How does a small helical protein grip a surface where greasy side chains lie among carboxylates, which are costly to pull out of water? That was the problem posed by this site on the OCT domain of the GTPase Obg from Corynebacterium glutamicum. Every structure and binding verdict here came from computation, not experiment.

The target sequence: VDHRTKGQFQIKPDPEVQGGFIITGEKPERWILQTDFENDEAVGYLADRLAKLGIEDGLRKAGAHVGANVTIGGISFEWEP

The starting minibinder, 83 residues long: SEEERLRRIARRAARRLIRKAGFEEVRRLLVELGGIRPRLEMNSLLHKIVHKEAEKRGLSAAQSQRTIELAARFAKEIIRAAQ

Computed backbone of the complex, before any changes:
């Protein structure tokens, strides 16, 4: 298998935050950009899509610790499994 | 400094968040619940508060994102100190 790497997203260490990670990828970044964060329904939809994309599993495999800062498309949060 | 300025704004936002959403709701979203959904919901609440400060003070998108991050940390500290 030539191992198609992450087809939907990539996770890399955040150069600006020790122990933090940045998630990139056409879908997660586009979804963040398109979401009106003042609209609760839209935020819920975004959350469901990111979870189905496998973001949490990816963070676990990348070695993220509880409380690690995670940034996607300019939105940051602390990861808590 | 810029970081100190953002920290002051973030502390105000954290206090406002807890006042508006309530101690128990903030605790659930920031401390008890895991996963992406409660964190994005908390970001949504903080975005609404920080957005007004960003317009008033001319904050860039990057400054606003940093302010939200700091406010979430301060809110968590407030919750944990009150337990």

The first variant, Gly35Lys, changed a binder loop whose contacts were unknown, since the starting design could not be placed reliably on the target. It scored below the start and was dropped. Its own placement was also uncertain, so no contact explained the loss.

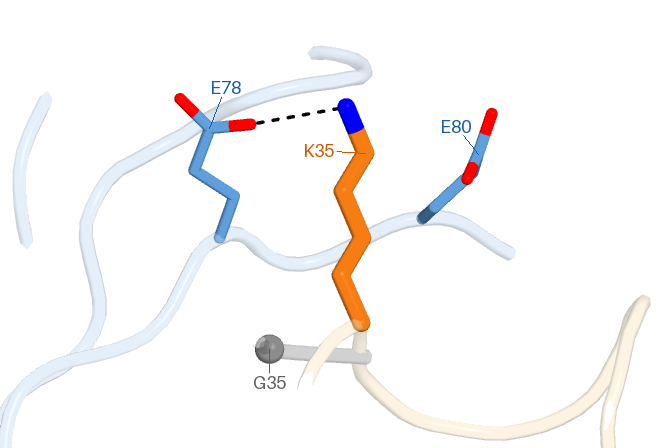
Gly35Lys near target Glu78 and Glu80, with the old binder laid onto the new pose (old residue gray, new orange, target blue). The close-ups each come from a single predicted structure, whose polar contacts are dashed; the text follows the consensus of the predictions, so the two can differ.

Lys48Arg exchanged one positive side chain for another in helix 3, again with no known contacts beforehand. Computed binding went up, and the edit was kept. The binder now docked in a defined way, with Arg48 against target Glu38 and salt-bridged to target Asp40. That pairing may have settled this early design, though it did not explain why lysine had not sufficed.

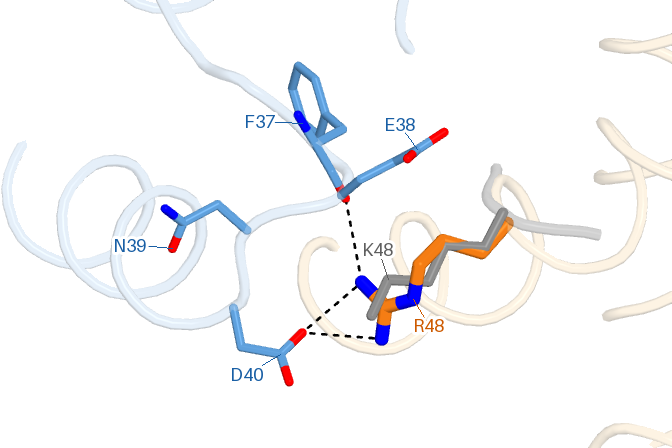
Lys48Arg beside target Phe37, Glu38, Asn39 and Asp40.

Leu40Val shortened a helix 3 side chain that rested on target Leu46, Ala47 and Phe77. The modelled interaction got far weaker, so leucine stayed. No dependable docking remained, probably because valine reached less deeply into this hydrophobic patch and is a poorer helix former.

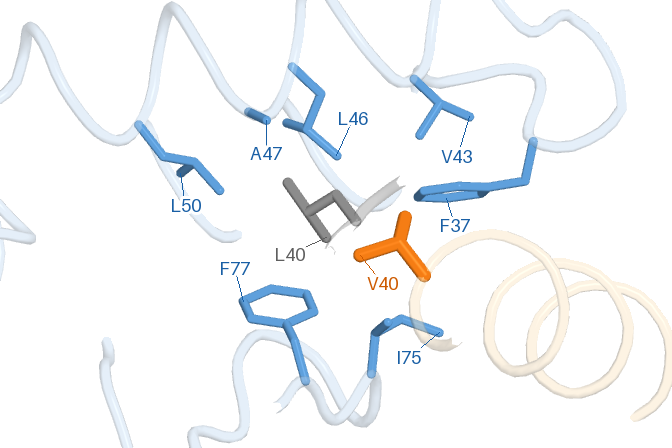
Leu40Val among target Phe37, Val43, Leu46, Ala47, Leu50, Ile75 and Phe77.

One turn along, Ser44Tyr replaced a serine that hydrogen-bonded to the backbone of target Phe37 and touched target Val43. This variant scored far below the best design so far and was discarded. Its position became uncertain, suggesting that an aromatic ring did not fit where the helix ran close to the target backbone.

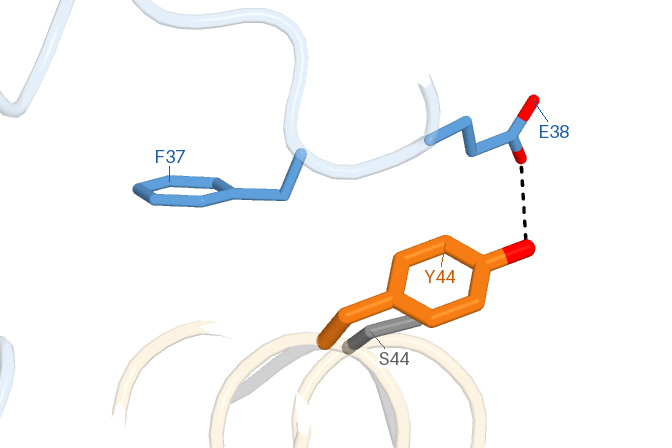
Ser44Tyr near target Phe37 and Glu38, with the old binder overlaid on the new pose.

Arg39Lys/Arg73Asn altered helices 3 and 4 together. Binder Arg39 had lain against target Phe77 and Glu80 and hydrogen-bonded to the backbone of target Glu78, whose side chain formed a salt bridge with binder Arg73. Computed binding went down sharply, and both arginines stayed. The complex lost its definition, plausibly through a looser hold around Glu78, but neither edit could be blamed alone.

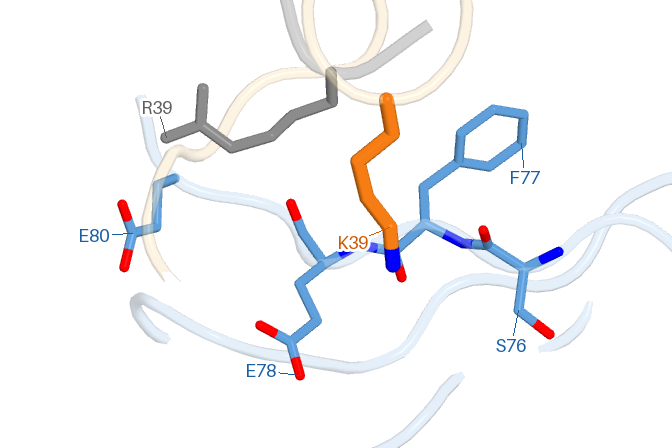
Arg39Lys with target Ser76, Phe77, Glu78 and Glu80.

In helix 3, Asn43Tyr removed an amide that hydrogen-bonded to the backbone of target Ser76. The modelled interaction got stronger, and tyrosine was carried forward. Its ring lay against target Phe37 and Ile75, where burying nonpolar surface likely outweighed the lost bond. Elsewhere, binder Arg39 gained a salt bridge to target Glu80, while binder Ser44 left target Val43.

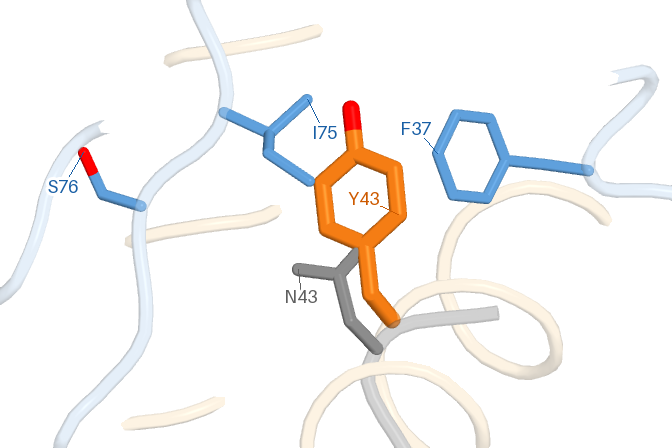
Asn43Tyr with target Phe37, Ile75 and Ser76.

Arg37His changed a residue early in helix 3 that touched target Gly44 and Ala47 and hydrogen-bonded to that glycine's backbone. It scored far below the best design so far and was set aside. No trustworthy arrangement emerged; histidine, shorter and mostly neutral, presumably lacked the reach and charge for this acidic surface.

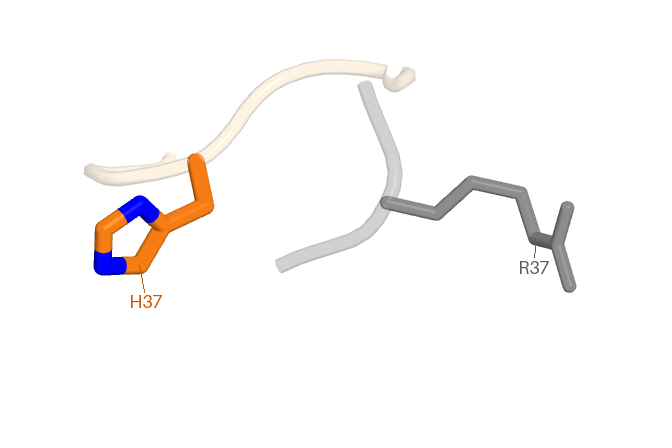
Arg37His, with the old binder overlaid on the new pose and no target residue near enough to draw.

His47Asp/Arg48His came next, further along helix 3. Binder His47 had only grazed target Phe37 and Glu38, whereas binder Arg48 touched that glutamate, hydrogen-bonded to its backbone and paired with target Asp40. Computed binding went down steeply, and neither edit was kept. The binder could no longer be placed reliably. Adding negative charge while removing positive charge beside carboxylates was a likely cause, though the two effects were not separated.

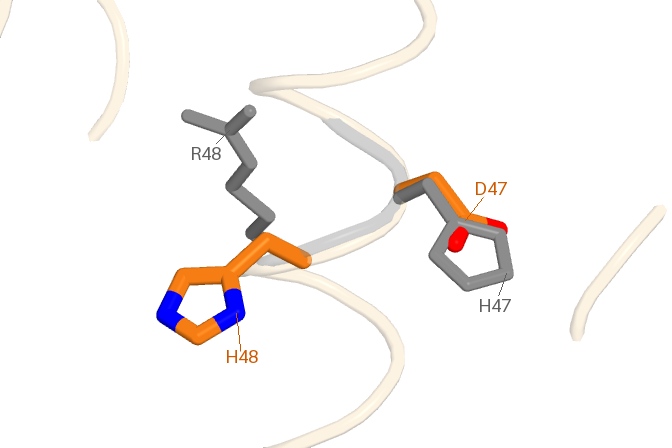
His47Asp/Arg48His, with the old binder overlaid on the new pose and no target residue within drawing range.

Arg48Asn, by itself, put a neutral amide in place of that same partner of target Glu38 and Asp40. Computed binding was essentially unchanged, and arginine stayed. Asn48 still touched Glu38 and hydrogen-bonded to the backbone of target Phe37, perhaps offsetting the missing salt bridge, although several other contacts shifted too.

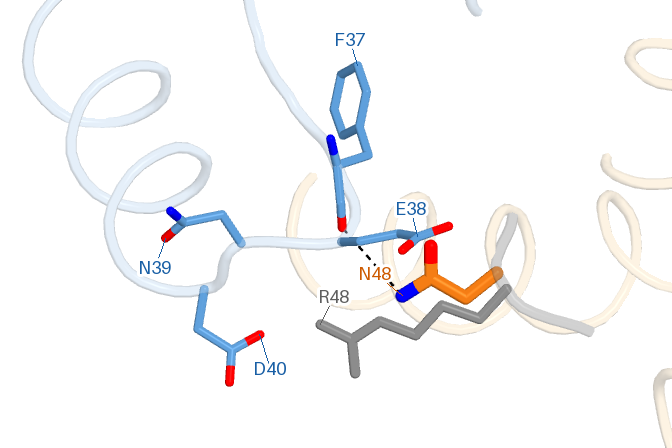
Arg48Asn beside target Phe37, Glu38, Asn39 and Asp40.

Leu30Lys/Glu69Thr replaced a helix 2 leucine that brushed target Glu80 and a helix 4 glutamate that touched and hydrogen-bonded to target Ser76. The modelled interaction got much weaker, and the pair was dropped. Docking became uncertain. Losing the serine contact or disturbing the binder's own packing could each have contributed.

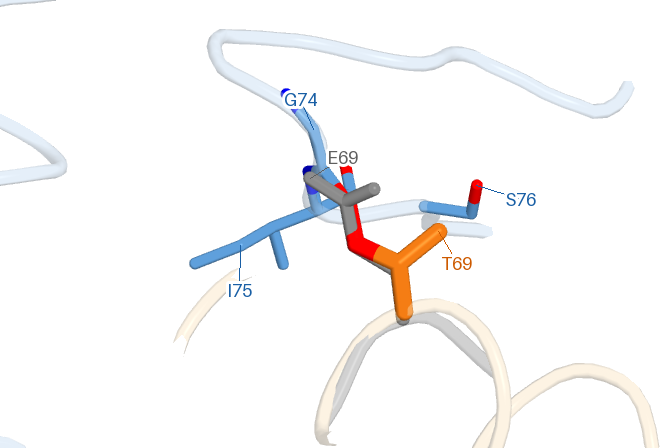
Glu69Thr near target Gly74, Ile75 and Ser76, with the old binder overlaid on the new pose.

His47Phe/His51Arg exchanged two helix 3 histidines, the first in glancing contact with target Phe37 and Glu38, the second without a consistent partner. Computed binding went up greatly, making this the best design so far. Phe47 sat against both target residues, and Arg51 reached Glu38 to form a salt bridge. Binder Arg39 also moved its backbone hydrogen bond from target Glu78 to Glu80 and lost its salt bridge. From this variant alone, either better packing or the new charge pair could have explained the gain.

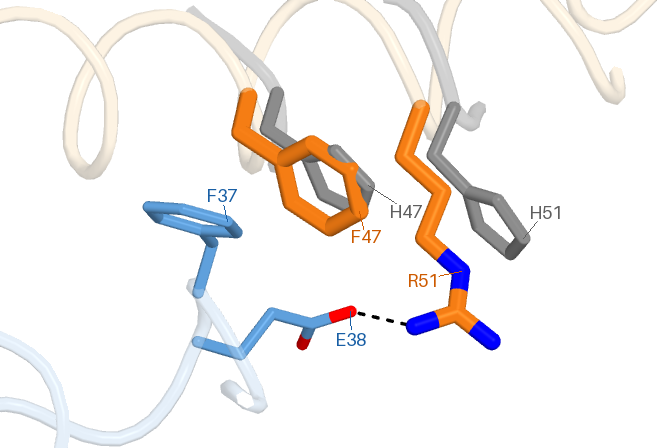
His47Phe/His51Arg with target Phe37 and Glu38.

Phe47His then reverted the ring lying on target Phe37 and Glu38, leaving binder Arg51 in place. It scored about level with the best design so far, so phenylalanine remained. Histidine now contacted both residues and hydrogen-bonded to Glu38. This suggested that Arg51 had supplied most of the preceding gain, with either ring serving at position 47.

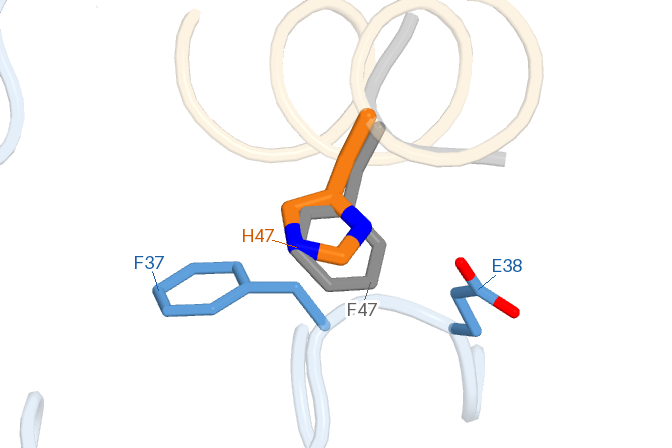
Phe47His with target Phe37 and Glu38.

Tyr43Met swapped the ring spanning target Phe37 and Ile75 for a flexible nonpolar chain. The modelled interaction got far weaker, and tyrosine was retained. Methionine touched target Ile75 and Phe77 but not Phe37, and binder Phe47 came away from target Glu38. Hydrophobicity alone seemed insufficient here; a broad ring against Phe37 probably mattered.

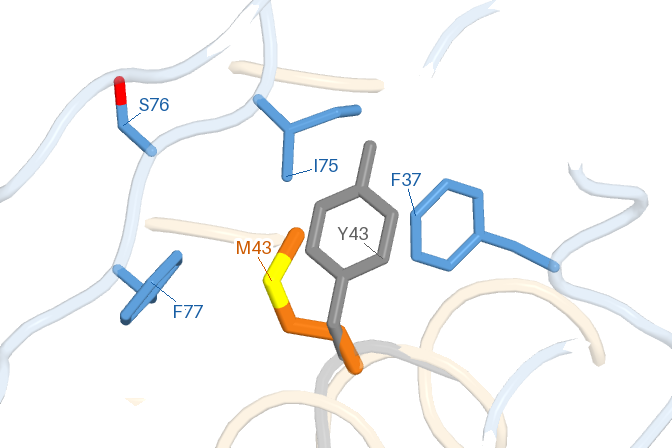
Tyr43Met among target Phe37, Ile75, Ser76 and Phe77.

Phe47His/Arg51Lys changed both the ring on target Phe37 and Glu38 and the arginine that lay against and salt-bridged that glutamate. Computed binding went down, and the edits were not adopted. Lys51 kept the salt bridge without the packing, while His47 merely skimmed Phe37. Since Phe47His alone had been neutral, lysine was the likely cause, at least alongside histidine, perhaps because it lacks arginine's flat guanidinium group.

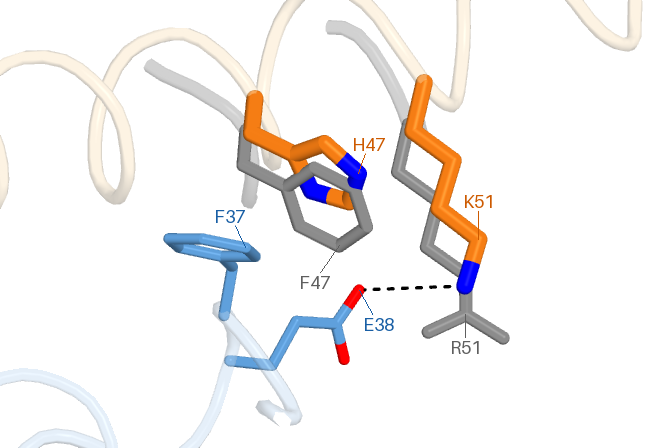
Phe47His/Arg51Lys with target Phe37 and Glu38.

Gly34Lys added a side chain at a binder loop position that scarcely met target Glu80 and Pro81. The variant scored below the best design so far, so glycine stayed. Lys34 contacted both and formed a salt bridge with Glu80, as did binder Arg39, but binder Lys76 lost its own bridge there. The added charge may have mostly reshuffled partners, or the loop may have needed glycine's flexibility.

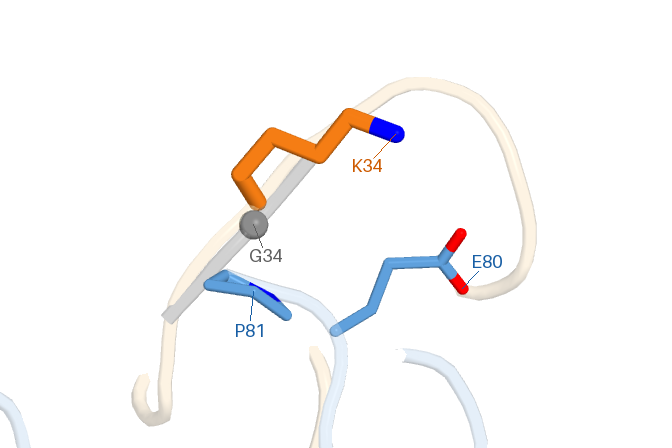
Gly34Lys beside target Glu80 and Pro81.

Arg48Lys restored the original residue where arginine rested on target Glu38 and paired with target Asp40. The modelled interaction got slightly stronger, and the edit was kept. Lysine made the same contacts, so they did not explain the small gain. Arginine's earlier advantage apparently depended on the surrounding sequence.

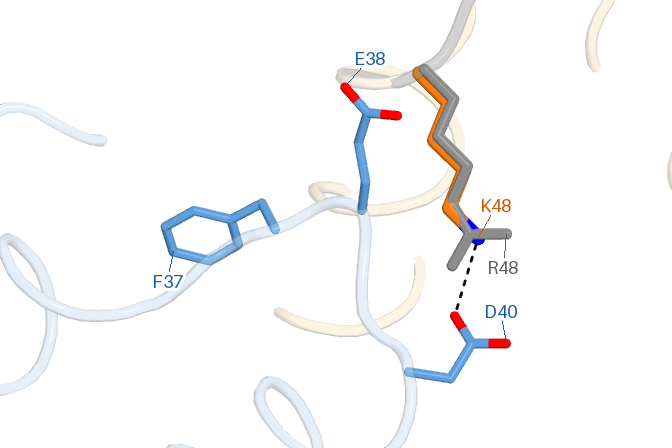
Arg48Lys with target Phe37, Glu38 and Asp40.

That variant was the best overall. It differed from the start by Asn43Tyr/His47Phe/His51Arg, scored far above it and had a confidently predicted interface.

The final sequence: SEEERLRRIARRAARRLIRKAGFEEVRRLLVELGGIRPRLEMYSLLFKIVRKEAEKRGLSAAQSQRTIELAARFAKEIIRAAQ

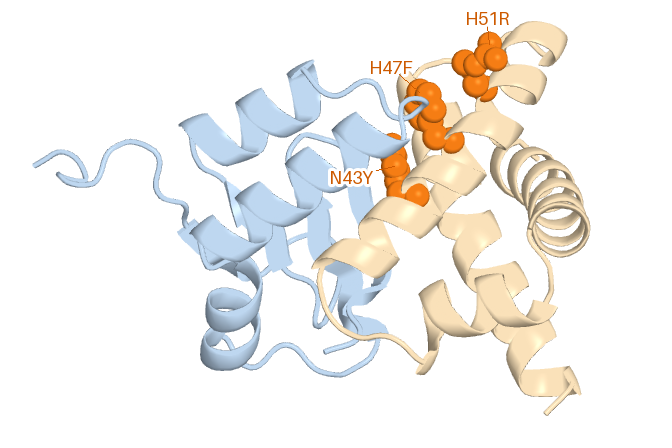
The whole final complex, target pale blue and binder pale orange, with side chains that differ from the start as orange spheres.

For this target, the predictions favored a nonpolar center carried by binder helix 3. Ile36, never edited, covered target Leu50, Ile55 and Phe77. Position 40 preferred leucine's reach toward target Leu46 and Ala47, position 43 an aromatic ring across target Phe37 and Ile75, and position 44 a small hydrogen-bonding side chain. Position 47 accepted phenylalanine or histidine beside Arg51.

Around that center, the models favored long cationic side chains facing the target's acids: binder Arg51 at target Glu38, Arg37 at target Gly44 and Asp48, and Arg39, Arg73 and Lys76 around target Glu78 and Glu80. Binder position 48 was more forgiving, taking lysine, arginine or asparagine. The predictions argued against shortening Arg37 or Leu40, bulk at position 44, methionine at 43 and lysine in place of either loop glycine. Paired edits also counselled caution about making the 47/48 region more negative or disturbing Leu30 and Glu69 together.